# Mutating an antibody Fv against glycine cleavage system H protein

Our target was the glycine cleavage system H protein: MGVVRGCEVPEDLLYNIDNNVWIRKESDGTATVGLTSYACSLAGQIVSYTPKKVGKAVKKDKSCATVESGKWVGPAKTPVSGEVVATNDAVAAKPGLINEDPYGEGWLVKIKPDDWDGETGDLKTGGDALAAFEAKMDSDGFGGC

We started from this Fv, with its heavy and light chains each numbered sequentially: VH: QVQLQESGPGLVAPSQSLSITCTVSGFSLTDYFVNWVRQPPGKGLEWLGMIYDLGVTGYNSALKSRLSISKDNSKSQVFLKMNSLHTDDTARYYCAREYKGAMEYWGQGTTVTVSS VL: DIVLTQSPASLSASVGETVTITCRASGNIYGFLAWYQQKQGKSPQLLVYYTDRLEDGVPSRFSGSGSGTQYSLKINSLQPDDFGSYYCQHSYDGITFGGGTKLEIK

Predicted starting complex, target first:
């Protein structure tokens, strides 16, 4: 488990640093997308979750879900293009799961990727992701989780 | 009674720096985001940047190299600094409290004229 | 960067008429759009946020709608106090304002 300024950053995920999202390819060929702990710290306590519906196409770097806190509403931007194949009923019932377990139970959508190898080359993982998040936190002026 | 009030220099010479203070009341800077927006005379609105409740900042990409936003939570003040002023930086400068991506409460603005 | 194009740039209407102002985004902004009114010499005032959520204290004759790249502000039963400039603003990918629409009352 990596940590940058108190924010958990699992080293085995792929990250879009600028959009502050993670993606994990599953053994069945689908991919799971969620917010990072850094994104959750910025958003605050999430009270609403509106994913794109199952069967909808999403494009890399475009919204696959909308999340809302008491002070903020914003997109989760998918790291890869594909079709939404699952949404998270547990999060729909309890949006705060996103804050409590962003890398586990708090996932946002599952996607069937159109071109995993072609679209993941710009994503970061492991030590490179930790370094990139630290640089982003510096640029953002963020003090820590 | 949410209020924001900008205080700035009025007249500034080209190439110098601009500093504007936004003093807020009726809310805590630890709970809300604040944006800076300017409006040149007779023209539209231009977003400059913002500061989050946690102190994270974001900037208009065209102006980012010249802008700095900071705050002092205990004084209820947000600060805008702009370097290397140009005459087309002449504008009315506003601070505004954000709510869900929109600017819900605005200060009255302060006019800054950049001239020799 | 996403560009917001407002139309019309100006319009004139009579008291009691219904008007619609449009805001077109150069890319999908997923409903992250707000509308403001600015009267001459005054600060902007928020009317609508997140496409169609009316700000507290704003008369119900104002309404927002839209999705994707196409958004509208509708003003029913125009009042003398409604003249001024109107701006749209997105917050999807950074923050950008539209160029404005000047509403003149006949």
């Amino acid at each position: 488990m990596g940590v940058v300024r108190g924010c958990e950053v699992p080293e085995d995920l792929l990250y879009n640093i600028d959009n502050n999202v993670w993606i994990r390819k599953e053994s069945d060929g689908t991919a799971t997308v969620g917010l990072t702990s850094y994104a959750c710290s910025l958003a605050g306590q999430i009270v609403s979750y509106t994913p794109k519906k199952v069967g909808k196409a999403v494009k890399k770097d475009k919204s696959c879900a909308t999340v809302e806190s008491g002070k903020w509403v914003g997109p989760a931007k998918t790291p890869v293009s594909g079709e939404v194949v699952a949404t998270n009923d547990a999060v729909a019932a309890k949006p705060g799961l996103i804050n409590e377990d962003p890398y586990g139970e708090g996932w946002l959508v599952k996607i069937k990727p159109d071109d995993w190898d072609g679209e993941t080359g710009d994503l970061k993982t492991g030590g490179d992701a930790l370094a990139a998040f630290e640089a982003k936190m510096d640029s953002d002026g963020f003090g820590g989780c | 009674q949410v209020q924001l009030q900008e205080s700035g220099p009025g007249l500034v010479a080209p190439s110098q720096s601009l500093s504007i203070t936004c003093t807020v009341s009726g809310f805590s800077l630890t709970d809300y985001f604040v944006n800076w927006v300017r409006q040149p005379p007779g023209k539209g609105l231009e977003w400059l940047g913002m500061i989050y409740d946690l102190g994270v900042t974001g900037y208009n990409s065209a102006l980012k190299s010249r802008l700095s936003i900071s705050k002092d939570n205990s004084k209820s003040q947000v600060f805008l600094k702009m370097n290397s002023l140009h005459t087309d930086d002449t504008a009315r400068y506003y601070c505004a409290r954000e709510y869900k991506g929109a600017m819900e409460y605005w200060g009255q603005g302060t006019t800054v004229t950049v001239s020799s | 960067d996403i560009v917001l194009t407002q139309s019309p740039a100006s319009l004139s209407a009579s008291v009691g008429e219904t008007v619609t102002i449009t805001c077109r985004a150069s890319g999908n902004i997923y409903g992250f759009l707000a509308w403001y009114q600015q009267k001459q010499g005054k600060s902007p005032q928020l009317l609508v946020y997140y496409t169609d959520r009316l700000e507290d204290g704003v008369p119900s004759r104002f309404s927002g709608s839209g999705s994707g790249t196409q958004y509208s502000l509708k003003i029913n039963s125009l009042q003398p106090d409604d003249f001024g400039s109107y701006y749209c603003q997105h917050s999807y990918d950074g923050i950008t304002f539209g160029g404005g629409t000047k509403l003149e009352i006949k």

All the structures here were computed, so read every effect on binding as a prediction, not a measurement.

## Trial 1: light Y30Q

We began with light Y30Q, in CDR-L1, which was predicted to destabilize the complex severely. The tyrosine had packed against K52, K62 and S63, all in loops of the target. With glutamine, no reliable binding pose emerged. Presumably the neutral amide gave up that packing and offered too little in return.

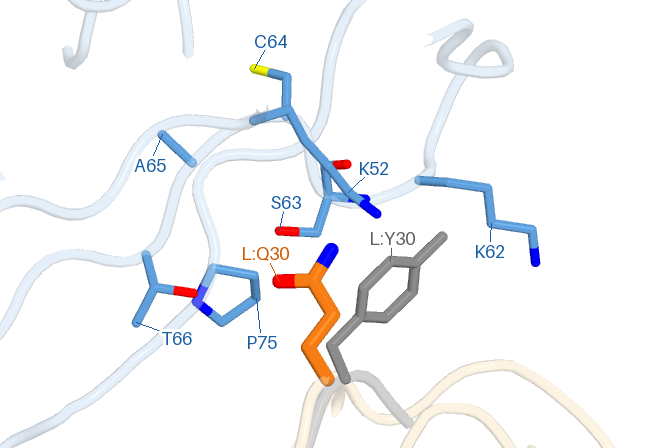
Light Y30Q overlaid on the parent pose near target K52, K62 and S63, with the old side chain in gray, the new one in orange and the target residues in blue. Only one of the repeated predictions is pictured each time, with dashes for its possible hydrogen bonds; the text follows the consensus of the predictions, so the two can differ.

## Trial 2: heavy D53Q

With heavy D53Q, in CDR-H2, predicted affinity fell sharply. The aspartate had formed a salt bridge with target K71, and the mutant could not be placed on the target with confidence. Glutamine can hydrogen-bond, but it is longer and uncharged, so the lost charge pair was the likely cause.

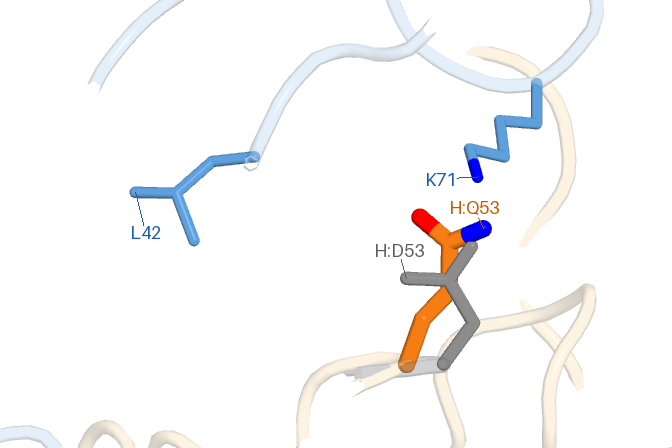
Heavy D53Q overlaid on the parent pose, with target L42 and K71.

## Trial 3: light Y30N

Light Y30N was also predicted to be strongly deleterious. Again the tyrosine's packing on target K52, K62 and S63 was removed, and again the pose was uncertain. Shortening the amide had made no apparent difference, which suggested that neutral polarity was a poor substitute for the ring beside these lysines.

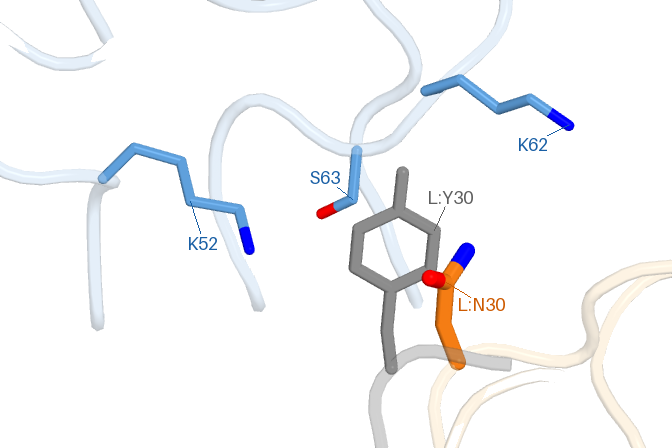
Light Y30N, with target K52, K62 and S63.

## Trial 4: light Y92N

In CDR-L3, light Y92N was expected to hurt a great deal. This tyrosine had hydrogen-bonded to the backbone of target S63 while packing on P75 and K77. The asparagine version had no dependable pose. So short a side chain probably could neither reach that backbone nor cover the proline and lysine.

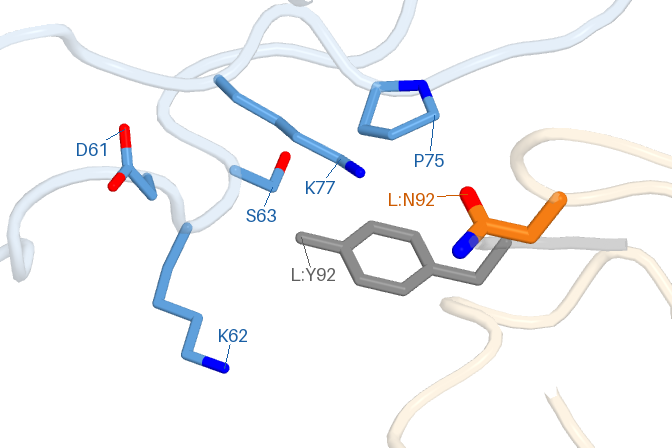
Light Y92N, with target S63, P75 and K77 among the surrounding residues.

## Trial 5: light Y30D

Light Y30D was predicted to stabilize the complex. Where tyrosine had packed against target K52, K62 and S63, aspartate formed a salt bridge with K52 and a hydrogen bond to S63.

Compare this with asparagine, which is almost the same size and shape. The main difference is the negative charge, so we can infer that the ring was dispensable provided its replacement paired with the lysine. Light Y30D became part of the parent sequence.

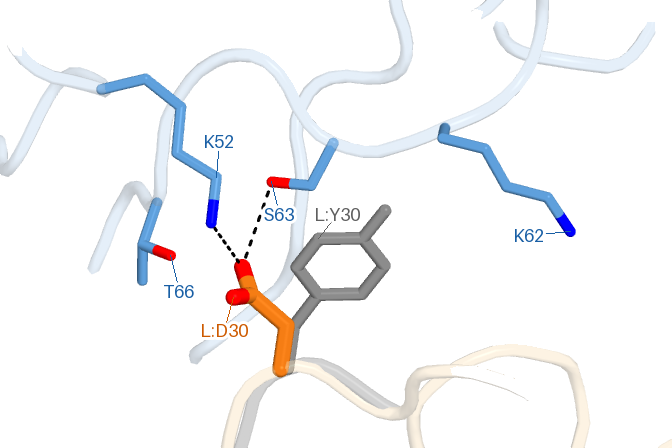
Light Y30D, with target K52, K62, S63 and T66.

## Trial 6: light F32Q

The variant carrying light F32Q was predicted to bind much worse. This CDR-L1 phenylalanine had lain against T66, V73, G74 and P75, on the target's strands. Glutamine left us without a trustworthy pose. The patch is largely nonpolar, and an amide placed there would probably shed its water without finding good hydrogen-bond partners.

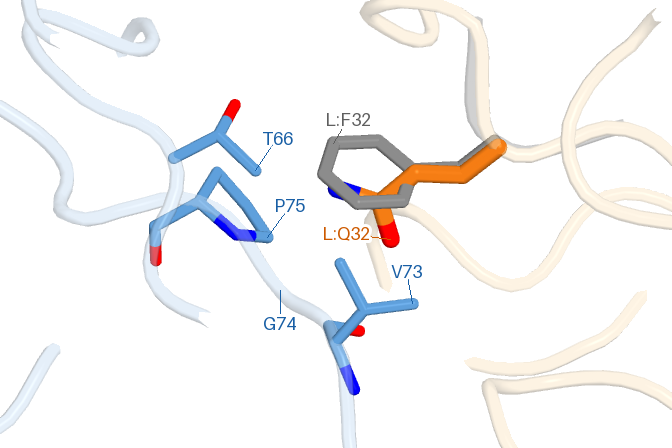
Light F32Q overlaid on the parent pose, with target T66, V73, G74 and P75.

## Trial 7: heavy T57G

Heavy T57G, in CDR-H2, brought a steep drop in predicted affinity. The threonine had made a backbone-to-backbone hydrogen bond with target D140, and the glycine mutant had no well-defined pose. You might expect a backbone bond to survive any side chain. But glycine allows far more conformations, and the loop may no longer have been held in position.

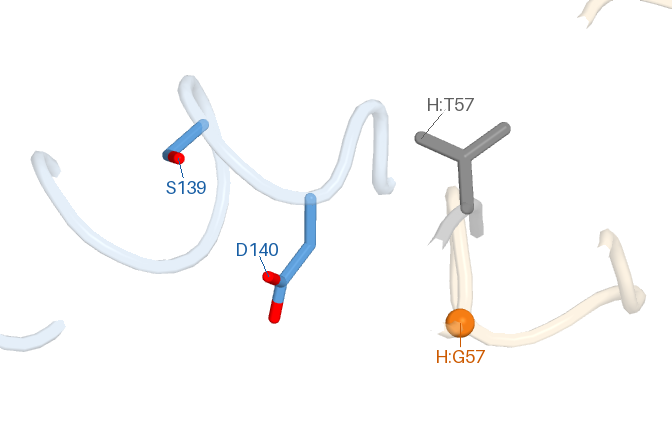
Heavy T57G overlaid on the parent pose, with target S139 and D140.

## Trial 8: light F32L

Light F32L was predicted to be beneficial. Leucine kept the packing on target V73 and G74, though it gave up the phenylalanine's contacts with T66 and P75. Meanwhile, light D30 gained a hydrogen bond to target T66.

Set beside glutamine, this suggested that the position needed a hydrophobic side chain, but not necessarily an aromatic one. The smaller residue may also have left room for the aspartate to approach T66. The parent sequence now carried light Y30D and F32L.

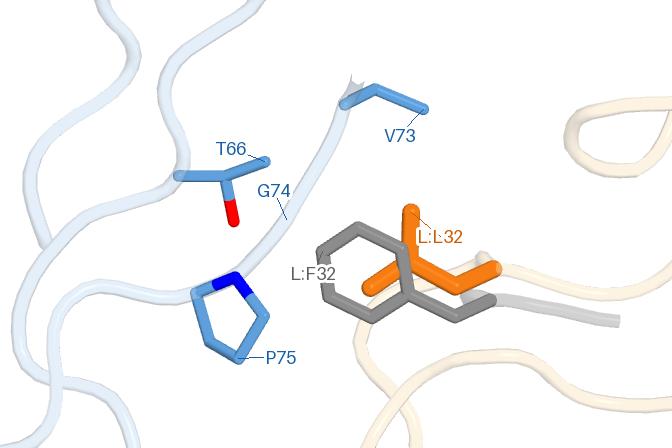
Light F32L, with target T66, V73, G74 and P75.

## Trial 9: light Y92H

Light Y92H was predicted to destabilize the complex greatly. In the parent, the tyrosine hydrogen-bonded to the backbone of target S63 and packed on S63, P75 and K77. Histidine retained only the packing on P75.

The changes also spread: light D30 lost its hydrogen bond to target T66, and heavy K100 lost its backbone bond to target K71. The smaller ring apparently could not span the site, and the Fv may have shifted as a result.

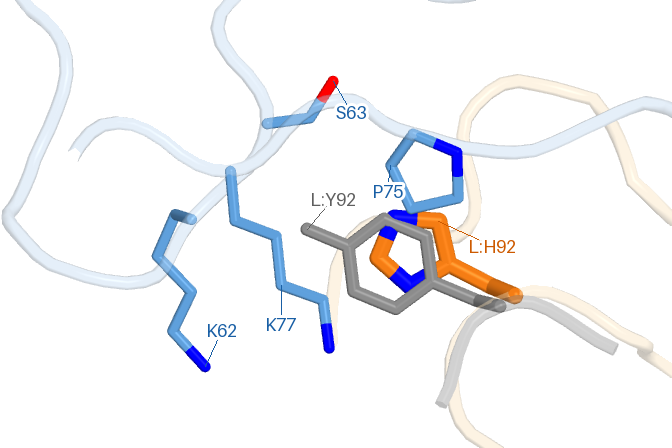
Light Y92H, with target K62, S63, P75 and K77.

## Trial 10: light Y92F

Light Y92F was expected to hurt, though less than histidine. Phenylalanine still packed on target S63 and P75, but the hydrogen bond to the S63 backbone and the contact with K77 were gone. Since this mutation removed only the hydroxyl, that group appeared to matter in its own right, perhaps by also holding the ring in place.

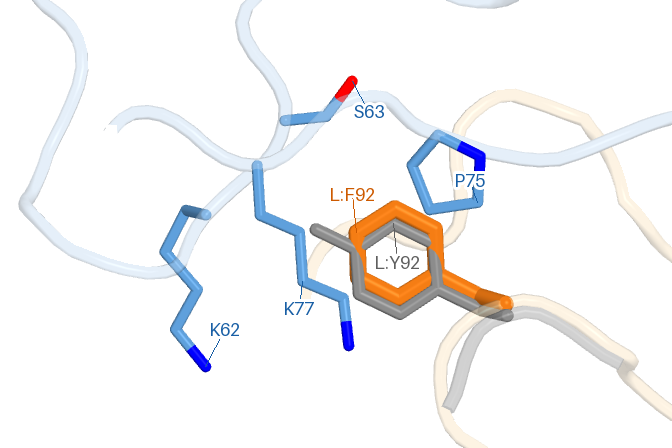
Light Y92F, with target K62, S63, P75 and K77.

## Trial 11: heavy G55K

For heavy G55K, in CDR-H2, the prediction was much weaker binding. The glycine had only grazed target D140 and G141, yet with lysine no credible pose was found. Such light contacts did not explain the result. Perhaps there was no room for a side chain, or the loop needed a backbone shape that favors glycine. Having an aspartate nearby was not enough to make a lysine useful.

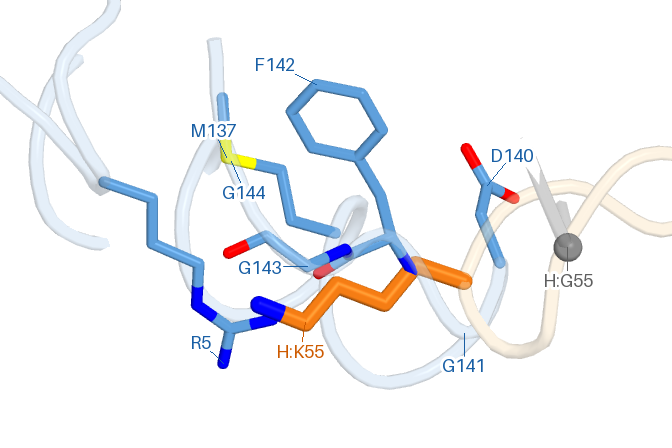
Heavy G55K overlaid on the parent pose, with target D140, G141, F142 and nearby residues.

## Trial 12: light Y92W

Predicted affinity fell with light Y92W. Tryptophan kept the tyrosine's packing on target S63, P75 and K77, and extended it to K62. However, it made no hydrogen bond to the S63 backbone, and light D30 lost its bond to target T66.

So broader packing did not make up for the missing polar contacts. Among the residues tried here, large rings seemed to limit the damage, but only tyrosine was seen to combine packing with the hydrogen bond.

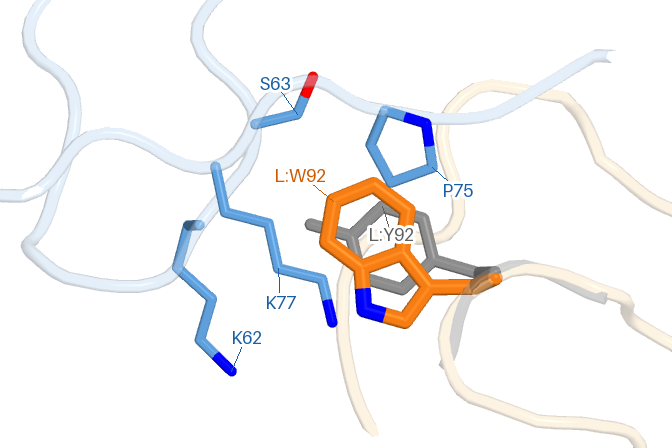
Light Y92W, with target K62, S63, P75 and K77.

## Trial 13: heavy T57S

Heavy T57S was predicted to be highly deleterious. The backbone hydrogen bond to target D140 disappeared, and serine made no lasting contact. Heavy L54 gained packing on target F142, but heavy F33 lost its packing on target K71, and heavy D53 lost its salt bridge to that lysine. The bond from light D30 to target T66 went as well.

All this followed from removing a methyl group. Together with the glycine result, it suggested that threonine's branched side chain helped set the shape of CDR-H2.

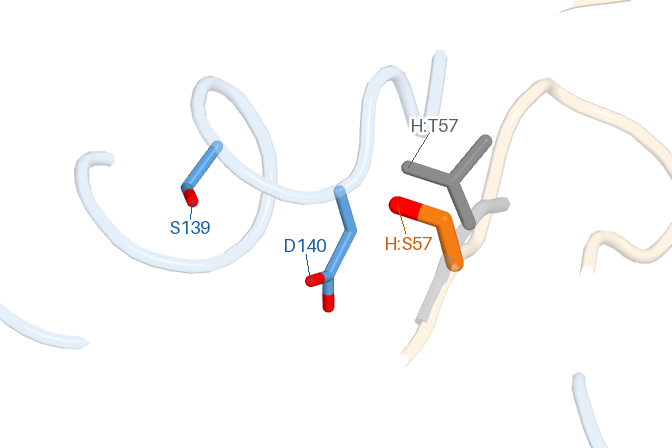
Heavy T57S, with target S139 and D140.

## Trial 14: heavy G58R

With heavy G58R, predicted affinity rose. This CDR-H2 glycine had made no consistent contact with the target, whereas arginine reached D140, in a target helix, and formed a salt bridge. It also came close to the positively charged target K136, but the attraction apparently outweighed the repulsion. Heavy G58R joined the two light-chain mutations in the parent sequence.

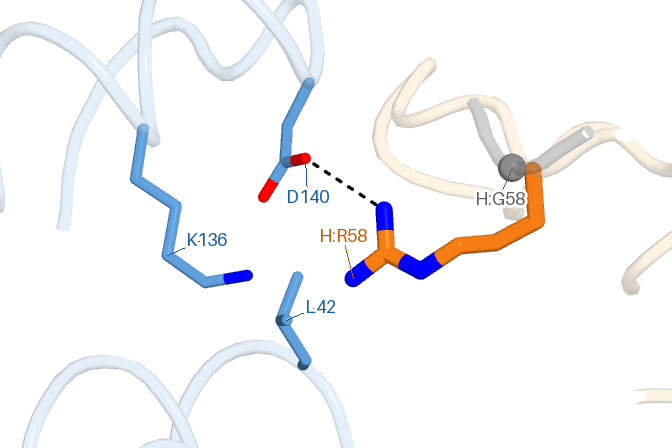
Heavy G58R, with target L42, K136 and D140.

## Trial 15: heavy R58K

Heavy R58K was predicted to be neutral. Like arginine, lysine formed a salt bridge with target D140 and sat near target K136. What counted was probably a positive charge on a long side chain, with no special need for arginine's guanidinium group. The parent sequence kept its arginine.

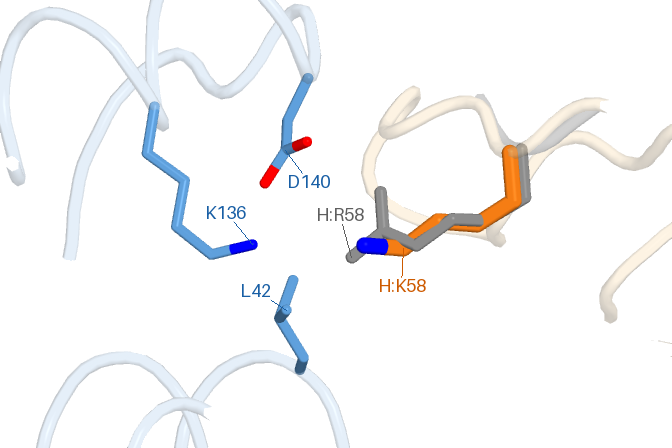
Heavy R58K, with target L42, K136 and D140.

## Trial 16: heavy Y99G

In CDR-H3, heavy Y99G was expected to hurt badly. The tyrosine had only brushed target G70 and K71, and glycine still brushed K71. The larger change was next door, where heavy K100 lost its salt bridge with target E68 and its packing on E68 and G70. Light L32 gained packing on target P75, which evidently did not compensate. The tyrosine's likely role was to support the loop and keep heavy K100 in position.

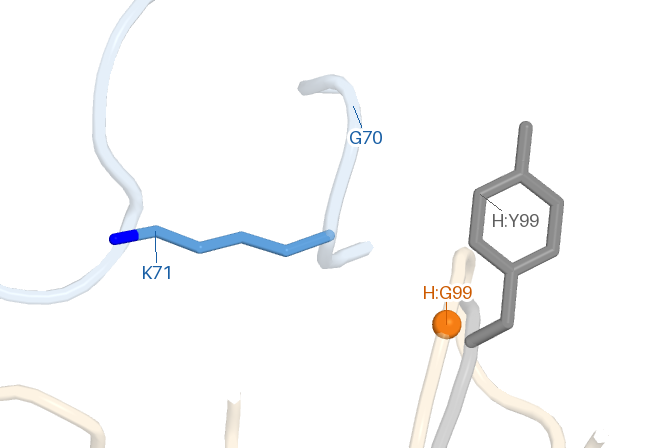
Heavy Y99G, with target G70 and K71.

## The resulting design

The best design carried light Y30D, light F32L and heavy G58R. It had a confidently modeled interface and was predicted to bind far better than the starting Fv.

Here is its sequence: VH: QVQLQESGPGLVAPSQSLSITCTVSGFSLTDYFVNWVRQPPGKGLEWLGMIYDLGVTRYNSALKSRLSISKDNSKSQVFLKMNSLHTDDTARYYCAREYKGAMEYWGQGTTVTVSS VL: DIVLTQSPASLSASVGETVTITCRASGNIDGLLAWYQQKQGKSPQLLVYYTDRLEDGVPSRFSGSGSGTQYSLKINSLQPDDFGSYYCQHSYDGITFGGGTKLEIK

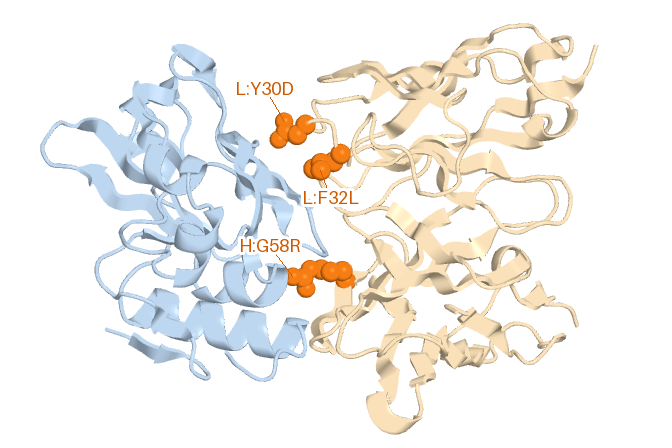
The whole final complex, with the target in pale blue, the binder in pale orange and the side chains that differ from the start as orange spheres.

## What this target wants from a binder

First, the predictions favored matching the target's charges. That meant aspartate at light 30 for target K52, aspartate at heavy 53 for target K71, and arginine or lysine at heavy 58 for target D140. Heavy K100 and light R53 also paired with target E68, and light D93 with target K77, although those binder residues were never mutated.

Second, they favored nonpolar packing that fit the site. Leucine at light 32 did best against target V73 and G74. Light 92 called for tyrosine, with its ring on target P75 and K77 and a hydrogen bond to the S63 backbone. Further packing, untested here, came from heavy F33 on target K71 and W72, light Y50 on target V73, and heavy Y52, L54 and V56 around target L42.

Third, they favored keeping the residues that seemed to shape the loops: heavy G55, heavy Y99, and heavy T57 with its backbone bond to target D140.

The changes to avoid, by these predictions, were neutral amides in place of charge pairs or packing rings, other rings at light 92, lysine at heavy 55, and trimming heavy 57 or 99, however little their side chains touched the target.